A lone proline sits near the start of a helix in the chaperone-modulator protein CbpM, from Pseudomonadota. Just before it lies a short loop, and after it comes a stretch rich in leucine and alanine. This part of CbpM was the site for a 71-residue helical minibinder.

The target sequence: MIVLDEEEITLADLTRTCRVRTEWVMELVDEGVIEPRSHAGPQWRFSATSIVRIQKAQRLQSDLGVNVPGIALALQLLDRIDNLESRLRAASVRPELHDHDDD

The starting binder: SLVEEAARELRDVLNRAAETGDPEEIEEAERWFAALGPLLFGEERRDPRERREAIREAFRRLRAASSSSSS

Computed backbone of the complex, before any changes:
């Protein structure tokens, strides 16, 4: 697992780290799968958490063959499931599924 | 295999919902994905054997709901 301290990563570093094409990342941005951060400088930058979402998107495309709109829907559903799971974890203290929801 | 079959069905449901935007198709995709998605693609920490059994049971339930429409 790669740990990134900086919280931001350039588009070039993101595509290199995840081994994906720039065009594909731009499609993910268009569909709202990931969002670039408006930080100082003219370059698009992304949160380090975008790496995790891109890795999930890669798995969905690789394992299922879904297109980018399908990936966006699947990730939205995953987000909902994680949110509900976090509420159940808070009630039952069970480490079964995923991280805390920070709403 | 059962896992591949479950993944294929999930793909078809997801693609159909994304293509149509139909609320009913999206609702079905939610049901399928809620049952299968975390097991296939989530950060599942279950034992691999337990994971496979959970996938099998979820797939059977989804199919049973389809075939048990006896009304």
């Amino acid at each position: 697992m790669i740990v990134l301290d900086e919280e931001e990563i350039t588009l070039a570093d993101l595509t290199r780290t995840c081994r994906v094409r720039t065009e594909w990342v731009m499609e993910l941005v268009d569909e709202g799968v990931i969002e670039p951060r408006s930080h100082a400088g003219p370059q698009w930058r992304f949160s380090a958490t975008s790496i995790v979402r891109i890795q999930k998107a890669q798995r969905l495309q690789s394992d299922l063959g879904v297109n980018v709109p399908g990936i966006a829907l699947a990730l939205q559903l995953l987000d909902r499931i994680d949110n509900l799971e976090s509420r159940l974890r808070a009630a039952s203290v069970r480490p079964e599924l995923h991280d805390h929801d920070d709403d | 295999s059962l896992v591949e079959e479950a993944a294929r069905e999930l793909r078809d449901v997801l693609n159909r919902a994304a293509e149509t935007g139909d609320p009913e198709e999206i609702e079905e995709a939610e049901r399928w994905f809620a049952a299968l998605g975390p097991l296939l693609f989530g950060e599942e920490r279950r034992d691999p054997r337990e994971r496979r059994e959970a996938i099998r049971e979820a797939f059977r339930r989804l199919r049973a709901a389809s075939s048990s429409s006896s009304s």

All structures and effects on binding here are a prediction model's best guesses, and none was measured. In each round a script made one or two replacements in the template, meaning the best design so far. The first template was the starting binder, which the model could not place on CbpM with confidence.

Round one made N15->I and A17->N in the binder's first helix, where neither old residue had a dependable contact. The variant was expected to be a weaker binder than the template. It too lacked a reliable position on the target, so contacts could not explain the difference.

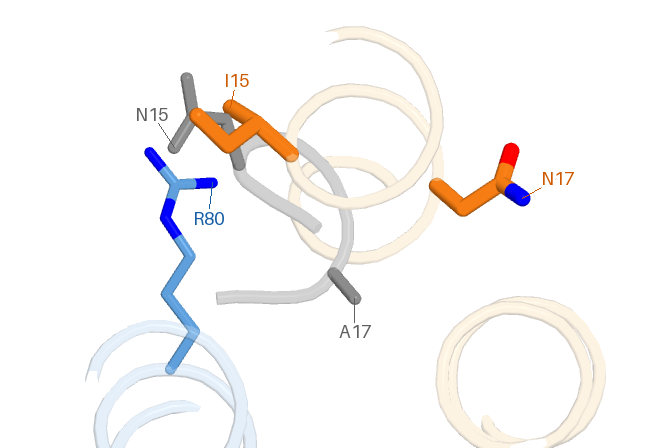
N15->I and A17->N near target R80, with the old binder laid onto the new pose, old side chains in gray, new ones in orange and target residues in blue. The close-ups each come from a single predicted structure, whose polar contacts are dashed; some don't hold up in repeat predictions, and the text doesn't count them.

Round two tried R11->M, also in the first helix, at an arginine with no established partner. The prediction was for weaker binding. Methionine kept much of the length and removed the charge, but the placement stayed uncertain and offered no structural reason.

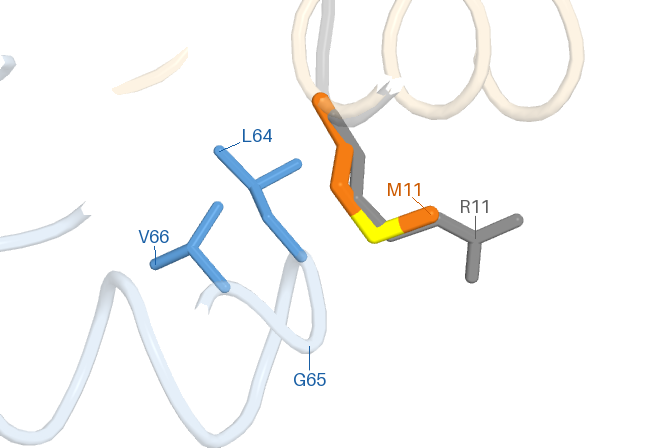
R11->M with target L64, G65 and V66.

Round three moved to the second helix with E30->R, reversing the charge of a glutamate whose contacts were likewise unknown. This was also expected to be a weaker binder. The model still could not settle on a way to dock it.

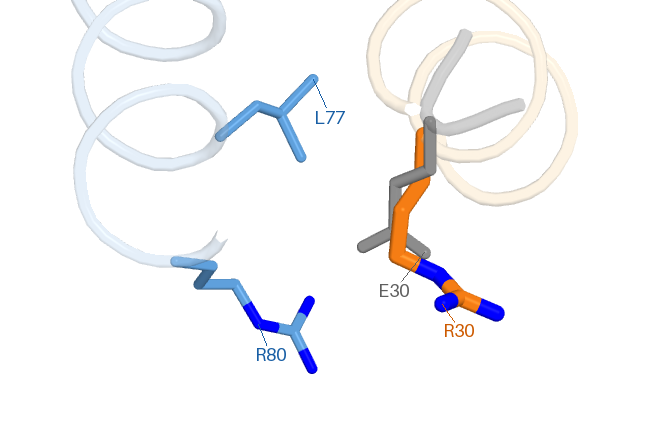
E30->R with target L77 and R80.

Round four paired F33->L with A34->K, at second-helix neighbors with no defined contacts. The result was expected to be a far stronger binder, and it became the template. A definite interface appeared, with binder L33 against target A74, L77 and L78, and binder K34 against target I81. Leucine may have fitted this hydrophobic patch better than a rigid ring, while lysine's long carbon stem could cover the isoleucine. Because the two arrived together, neither could be given the credit alone.

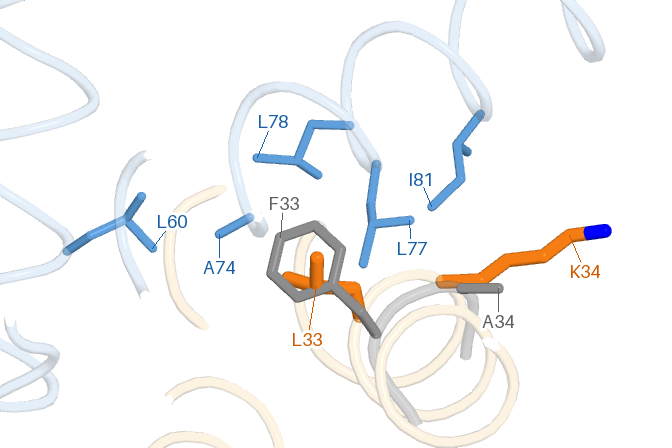
F33->L and A34->K with target L60, A74, L77, L78 and I81.

Round five made S68->A near the end of the binder's third helix, where the serine had no lasting contact with CbpM. Predicted binding was about the same, and the template was kept. The alanine found no partner either. Elsewhere, binder N15 lost its packing against target V66 and binder F41 against target R59, at no evident cost.

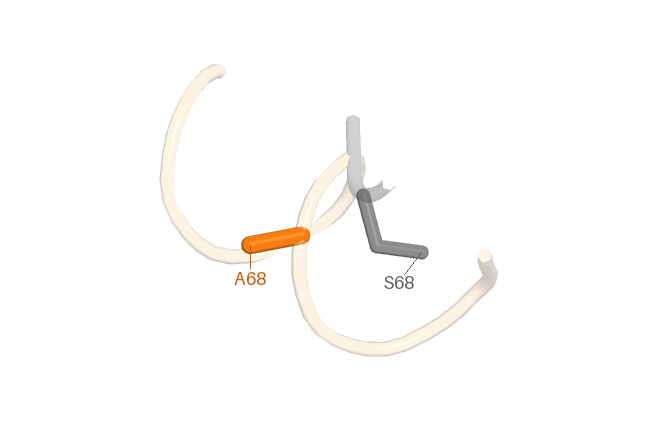
S68->A, with no target residue close enough to draw.

Round six brought E30->R to the new template, along with E53->R. Binder E30 now lay against target L77 and I81 and formed a salt bridge with R80, while E53, in the third helix, made no regular contact. The model pointed to a much weaker binder, one it could no longer dock reliably. Facing target R80 with another positive charge was a plausible cause, though E53->R may have contributed.

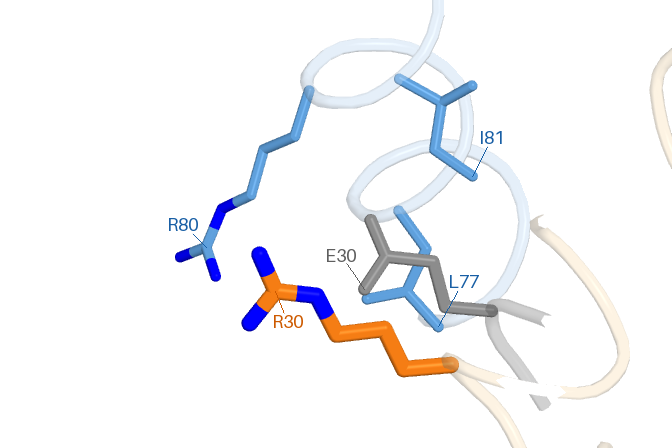
E30->R with target L77, R80 and I81.

In round seven the replacements were L14->H and N15->D. Binder L14 had rested on target V66 and A74, and N15 had touched V66 and hydrogen-bonded to the backbone of N67. This variant was expected to bind far more weakly and had no trustworthy placement. Histidine put a polar ring into a greasy contact, and aspartate lacked asparagine's ability to donate a hydrogen bond. Either could have mattered.

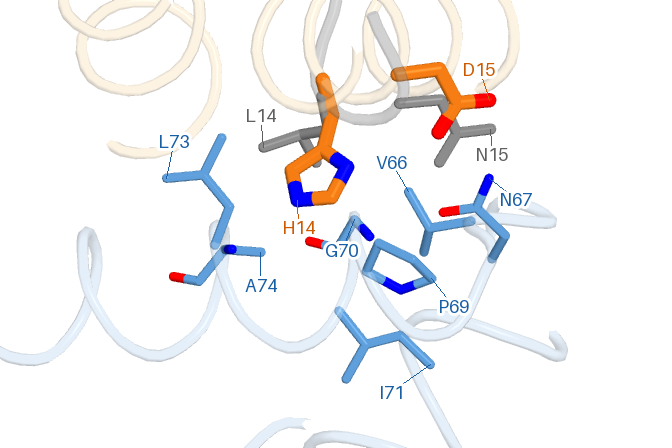
L14->H and N15->D, laid onto the template's pose, with target V66, N67, P69, G70, I71, L73 and A74.

Round eight changed only the leucine that bridged target V66 and A74, with L14->M. A weaker binder was the expectation. The methionine kept A74 and reached target L73 and L77, but let go of V66. A hydrophobic side chain was apparently not sufficient here, and leucine's branched shape may have suited the space between the target's loop and helix better.

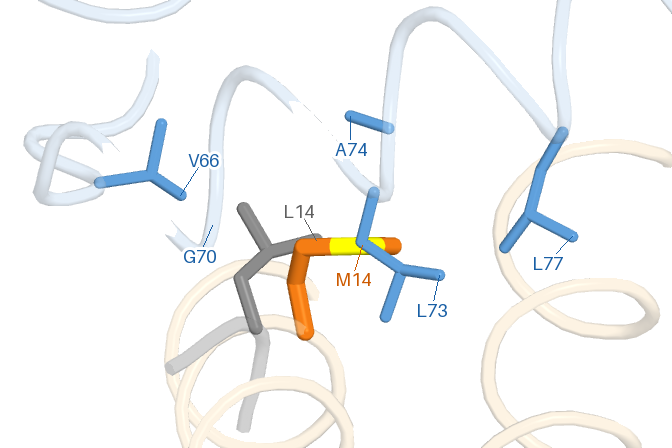
L14->M with target V66, G70, L73, A74 and L77.

Round nine combined A7->I and R11->T. Binder A7 had only grazed target L64, whereas R11 lay along L64, G65 and V66. Together they were expected to make a far weaker binder. The new I7 packed against L64, and T11 touched L64 and V66 and hydrogen-bonded to the L64 backbone. However, the G65 contact vanished, as did binder N15's packing on V66 and its bond to N67. Threonine may have been too short to cover the loop, though its effect could not be separated from the isoleucine's.

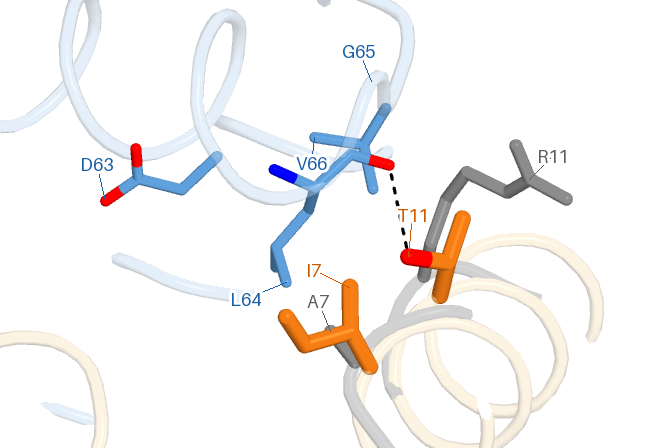
R11->T and A7->I with target D63, L64, G65 and V66.

Round ten tried A18->F and E30->Q. Binder A18 had nestled against the target's proline, P69, and against L73, while E30 paired with R80 and lay on L77 and I81. Predicted binding fell sharply, and the docking became uncertain. A phenyl ring may have been too large for the alanine's place. Glutamine, for its part, kept glutamate's shape but not the charge needed for a salt bridge.

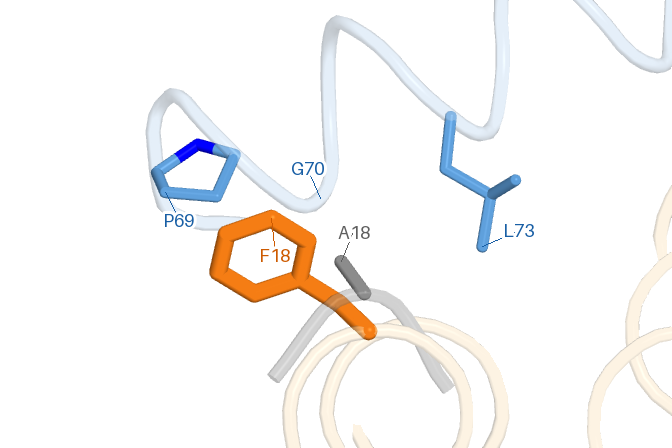
A18->F, laid onto the template's pose, with target P69, G70 and L73.

Round eleven made A29->I and E30->T in the second helix. Binder A29 had just brushed target L77, next to E30 and its contacts with L77, R80 and I81. The pair was expected to give a much weaker binder, for which the model found no convincing position. Threonine offered neither glutamate's reach nor its charge, and two adjacent beta-branched residues may also have unsettled the helix.

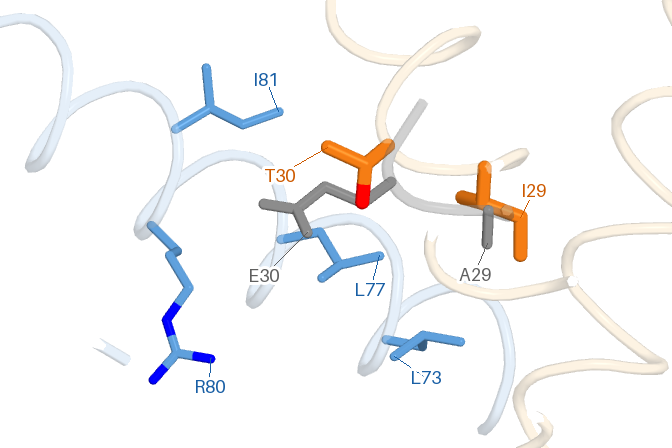
E30->T and A29->I with target L73, L77, R80 and I81.

Round twelve made the single replacement R11->V, at the arginine that ran along target L64, G65 and V66. By prediction, this was a far weaker binder. It had no dependable placement, so this one change was enough to unsettle the modelled interface. Short, branched valine presumably could not follow the loop as arginine had, and it also gave up the positive charge.

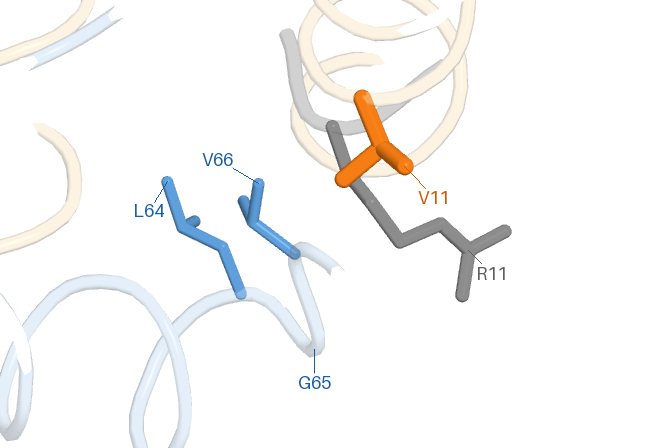
R11->V with target L64, G65 and V66.

Round thirteen joined A7->I to L14->R, replacing the alanine at the fringe of target L64 and the leucine on V66 and A74. Binding was expected to be much weaker, and the model lost confidence in the docking. A charged group pushed into a hydrophobic contact seemed the likelier problem, but A7->I was never tested alone.

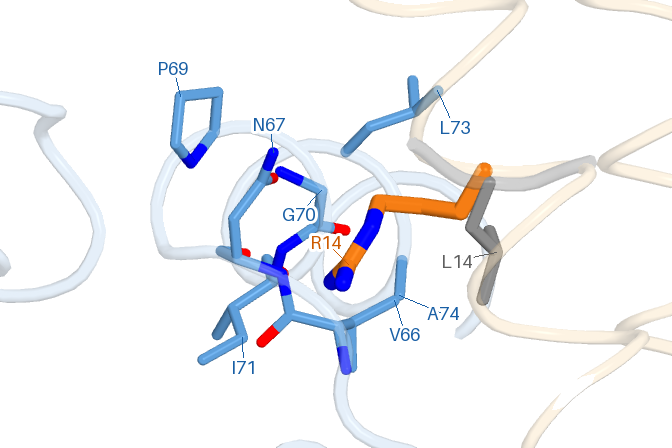
L14->R, laid onto the template's pose, with target V66, N67, P69, G70, I71, L73 and A74.

Round fourteen tested E30->H with L40->P. Binder E30 had held the salt bridge to target R80 and touched L77 and I81, and L40 had lightly touched R59 and L64. The variant was expected to be a far weaker binder. H30 still packed on L77 and I81 but made no salt bridge, and P40 had no persistent contact. Binder R51 gained a salt bridge to target D63, while binder N15 slipped off V66 and F41 off R59. The missing charge at position 30 may have hurt, as may a proline distorting the end of the second helix.

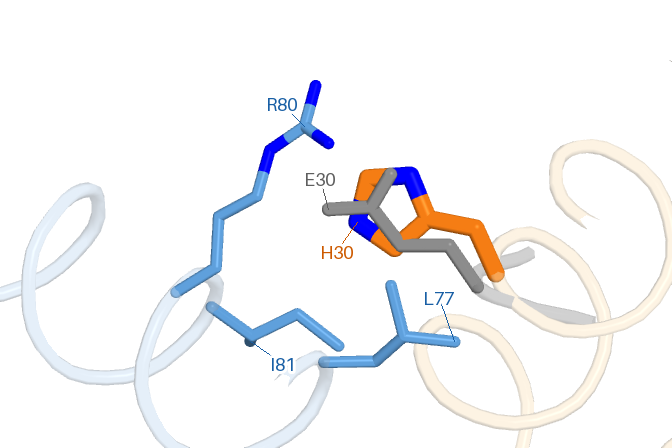
E30->H with target L77, R80 and I81.

Round fifteen introduced two tyrosines, L14->Y and A18->Y, where the leucine had met target V66 and A74 and the alanine P69 and L73. The forecast was a much weaker binder, with no reliable position on CbpM. Two large rings a helical turn apart probably crowded a surface where the helices had sat close together.

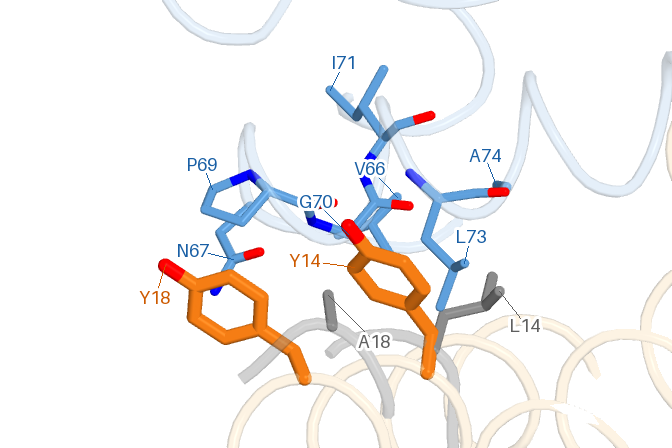
L14->Y and A18->Y, laid onto the template's pose, with target V66, N67, P69, G70, I71, L73 and A74.

Round sixteen made A7->N and F41->W. Binder A7 had skimmed target L64, and F41, at the end of the second helix, had leaned on R59, L60 and L64. This design was expected to be a weaker binder. N7 packed against L64, while W41 touched L60, D63 and L64 and hydrogen-bonded to D63, but left R59. The larger ring may have fitted less well despite its new bond, or the polar asparagine may have been a poor neighbor for L64.

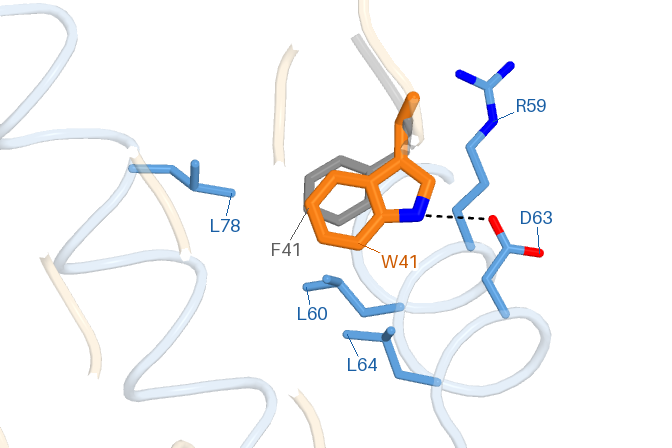
F41->W with target R59, L60, D63, L64 and L78.

Round seventeen tried F41->L by itself, again replacing the ring that lay on target R59, L60 and L64. The variant was expected to be a stronger binder and took over as the template. Leucine kept all three contacts, and its backbone gained a hydrogen bond to R59. The smaller side chain may have let the end of the helix settle closer to the target, which would also fit the result with bulky tryptophan.

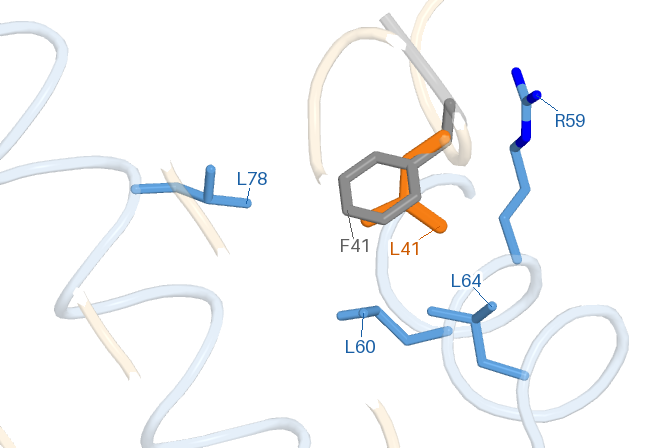
F41->L with target R59, L60, L64 and L78.

Round eighteen made A65->E in the binder's third helix, at an alanine with no consistent target contact. The variant was expected to be an equally good binder, more or less, and was not carried forward. The glutamate also stayed clear of CbpM, which probably explained why the added charge mattered so little.

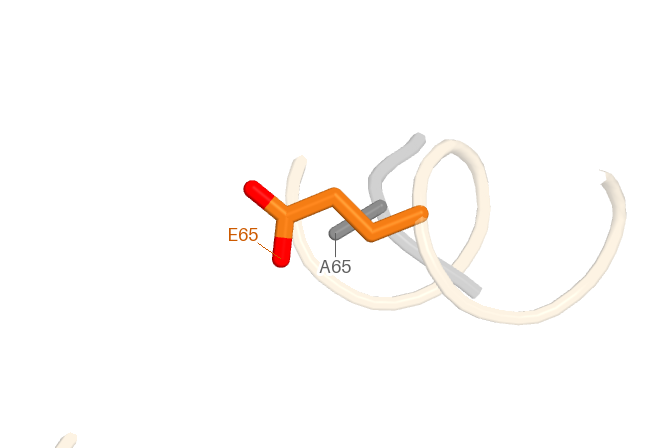
A65->E, with no target residue close enough to draw.

Round nineteen tried R11->Q, at the arginine spanning target L64, G65 and V66. The expected result was a far weaker binder. Yet glutamine touched all three residues and added hydrogen bonds to the backbones of L64 and G65, although binder N15 lost its packing against N67. These contacts did not readily explain so large a drop. Since methionine, threonine and valine had also featured in losing variants here, arginine's combination of length and charge may have been what counted.

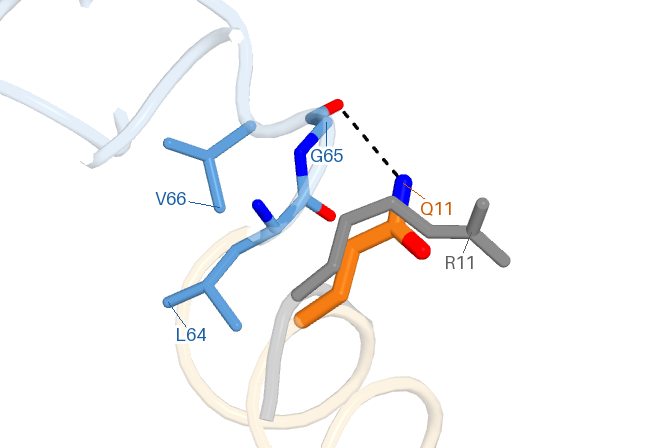
R11->Q with target L64, G65 and V66.

The best design overall came from round seventeen and carried F33->L, A34->K and F41->L. It was expected to be a far stronger binder than the starting sequence, and its interface was modelled with confidence.

Its sequence: SLVEEAARELRDVLNRAAETGDPEEIEEAERWLKALGPLLLGEERRDPRERREAIREAFRRLRAASSSSSS

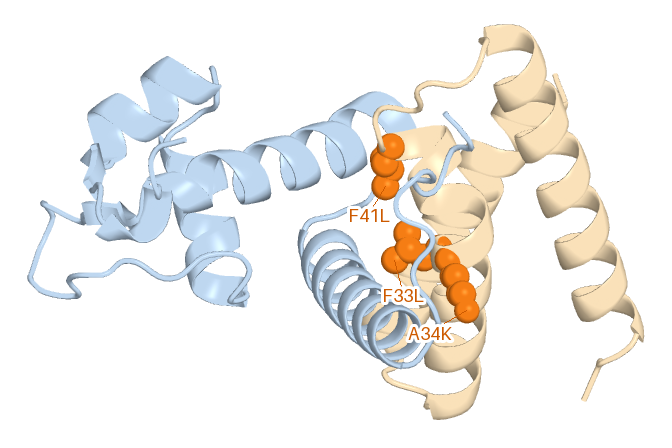
The final complex, with the target in pale blue, the binder in pale orange and the side chains that differ from the start as orange spheres.

For this target, the predictions favored two helices presenting a mostly hydrophobic face of medium-sized side chains. On the binder's first helix, they favored arginine at 11 along the target's L64, G65 and V66, and leucine at 14 between V66 and A74. Asparagine at 15 supplied a hydrogen bond to the backbone of target N67, and a small alanine at 18 sat against P69 and L73. Binder L10 on target L64 and binder I26 on target L73 added packing, though neither was varied.

On the second helix, they favored leucine at 33 against target A74, L77 and L78, together with lysine at 34 over I81. Glutamate at 30 paired with target R80, and every variant that replaced it fared worse, though usually alongside another change. Leucines at 40 and 41 covered target L64, with L41 also meeting L60 and bonding to R59 through its backbone.

The predictions argued against replacing R11, against polar or charged residues or even methionine at 14, and against losing the negative charge at 30. Aromatic rings at 14, 18, 33 and 41 also looked unfavorable, although only F41->L tested that in isolation. The single changes near the end of the third helix made little difference, and extra hydrogen bonds were no guarantee of stronger predicted binding.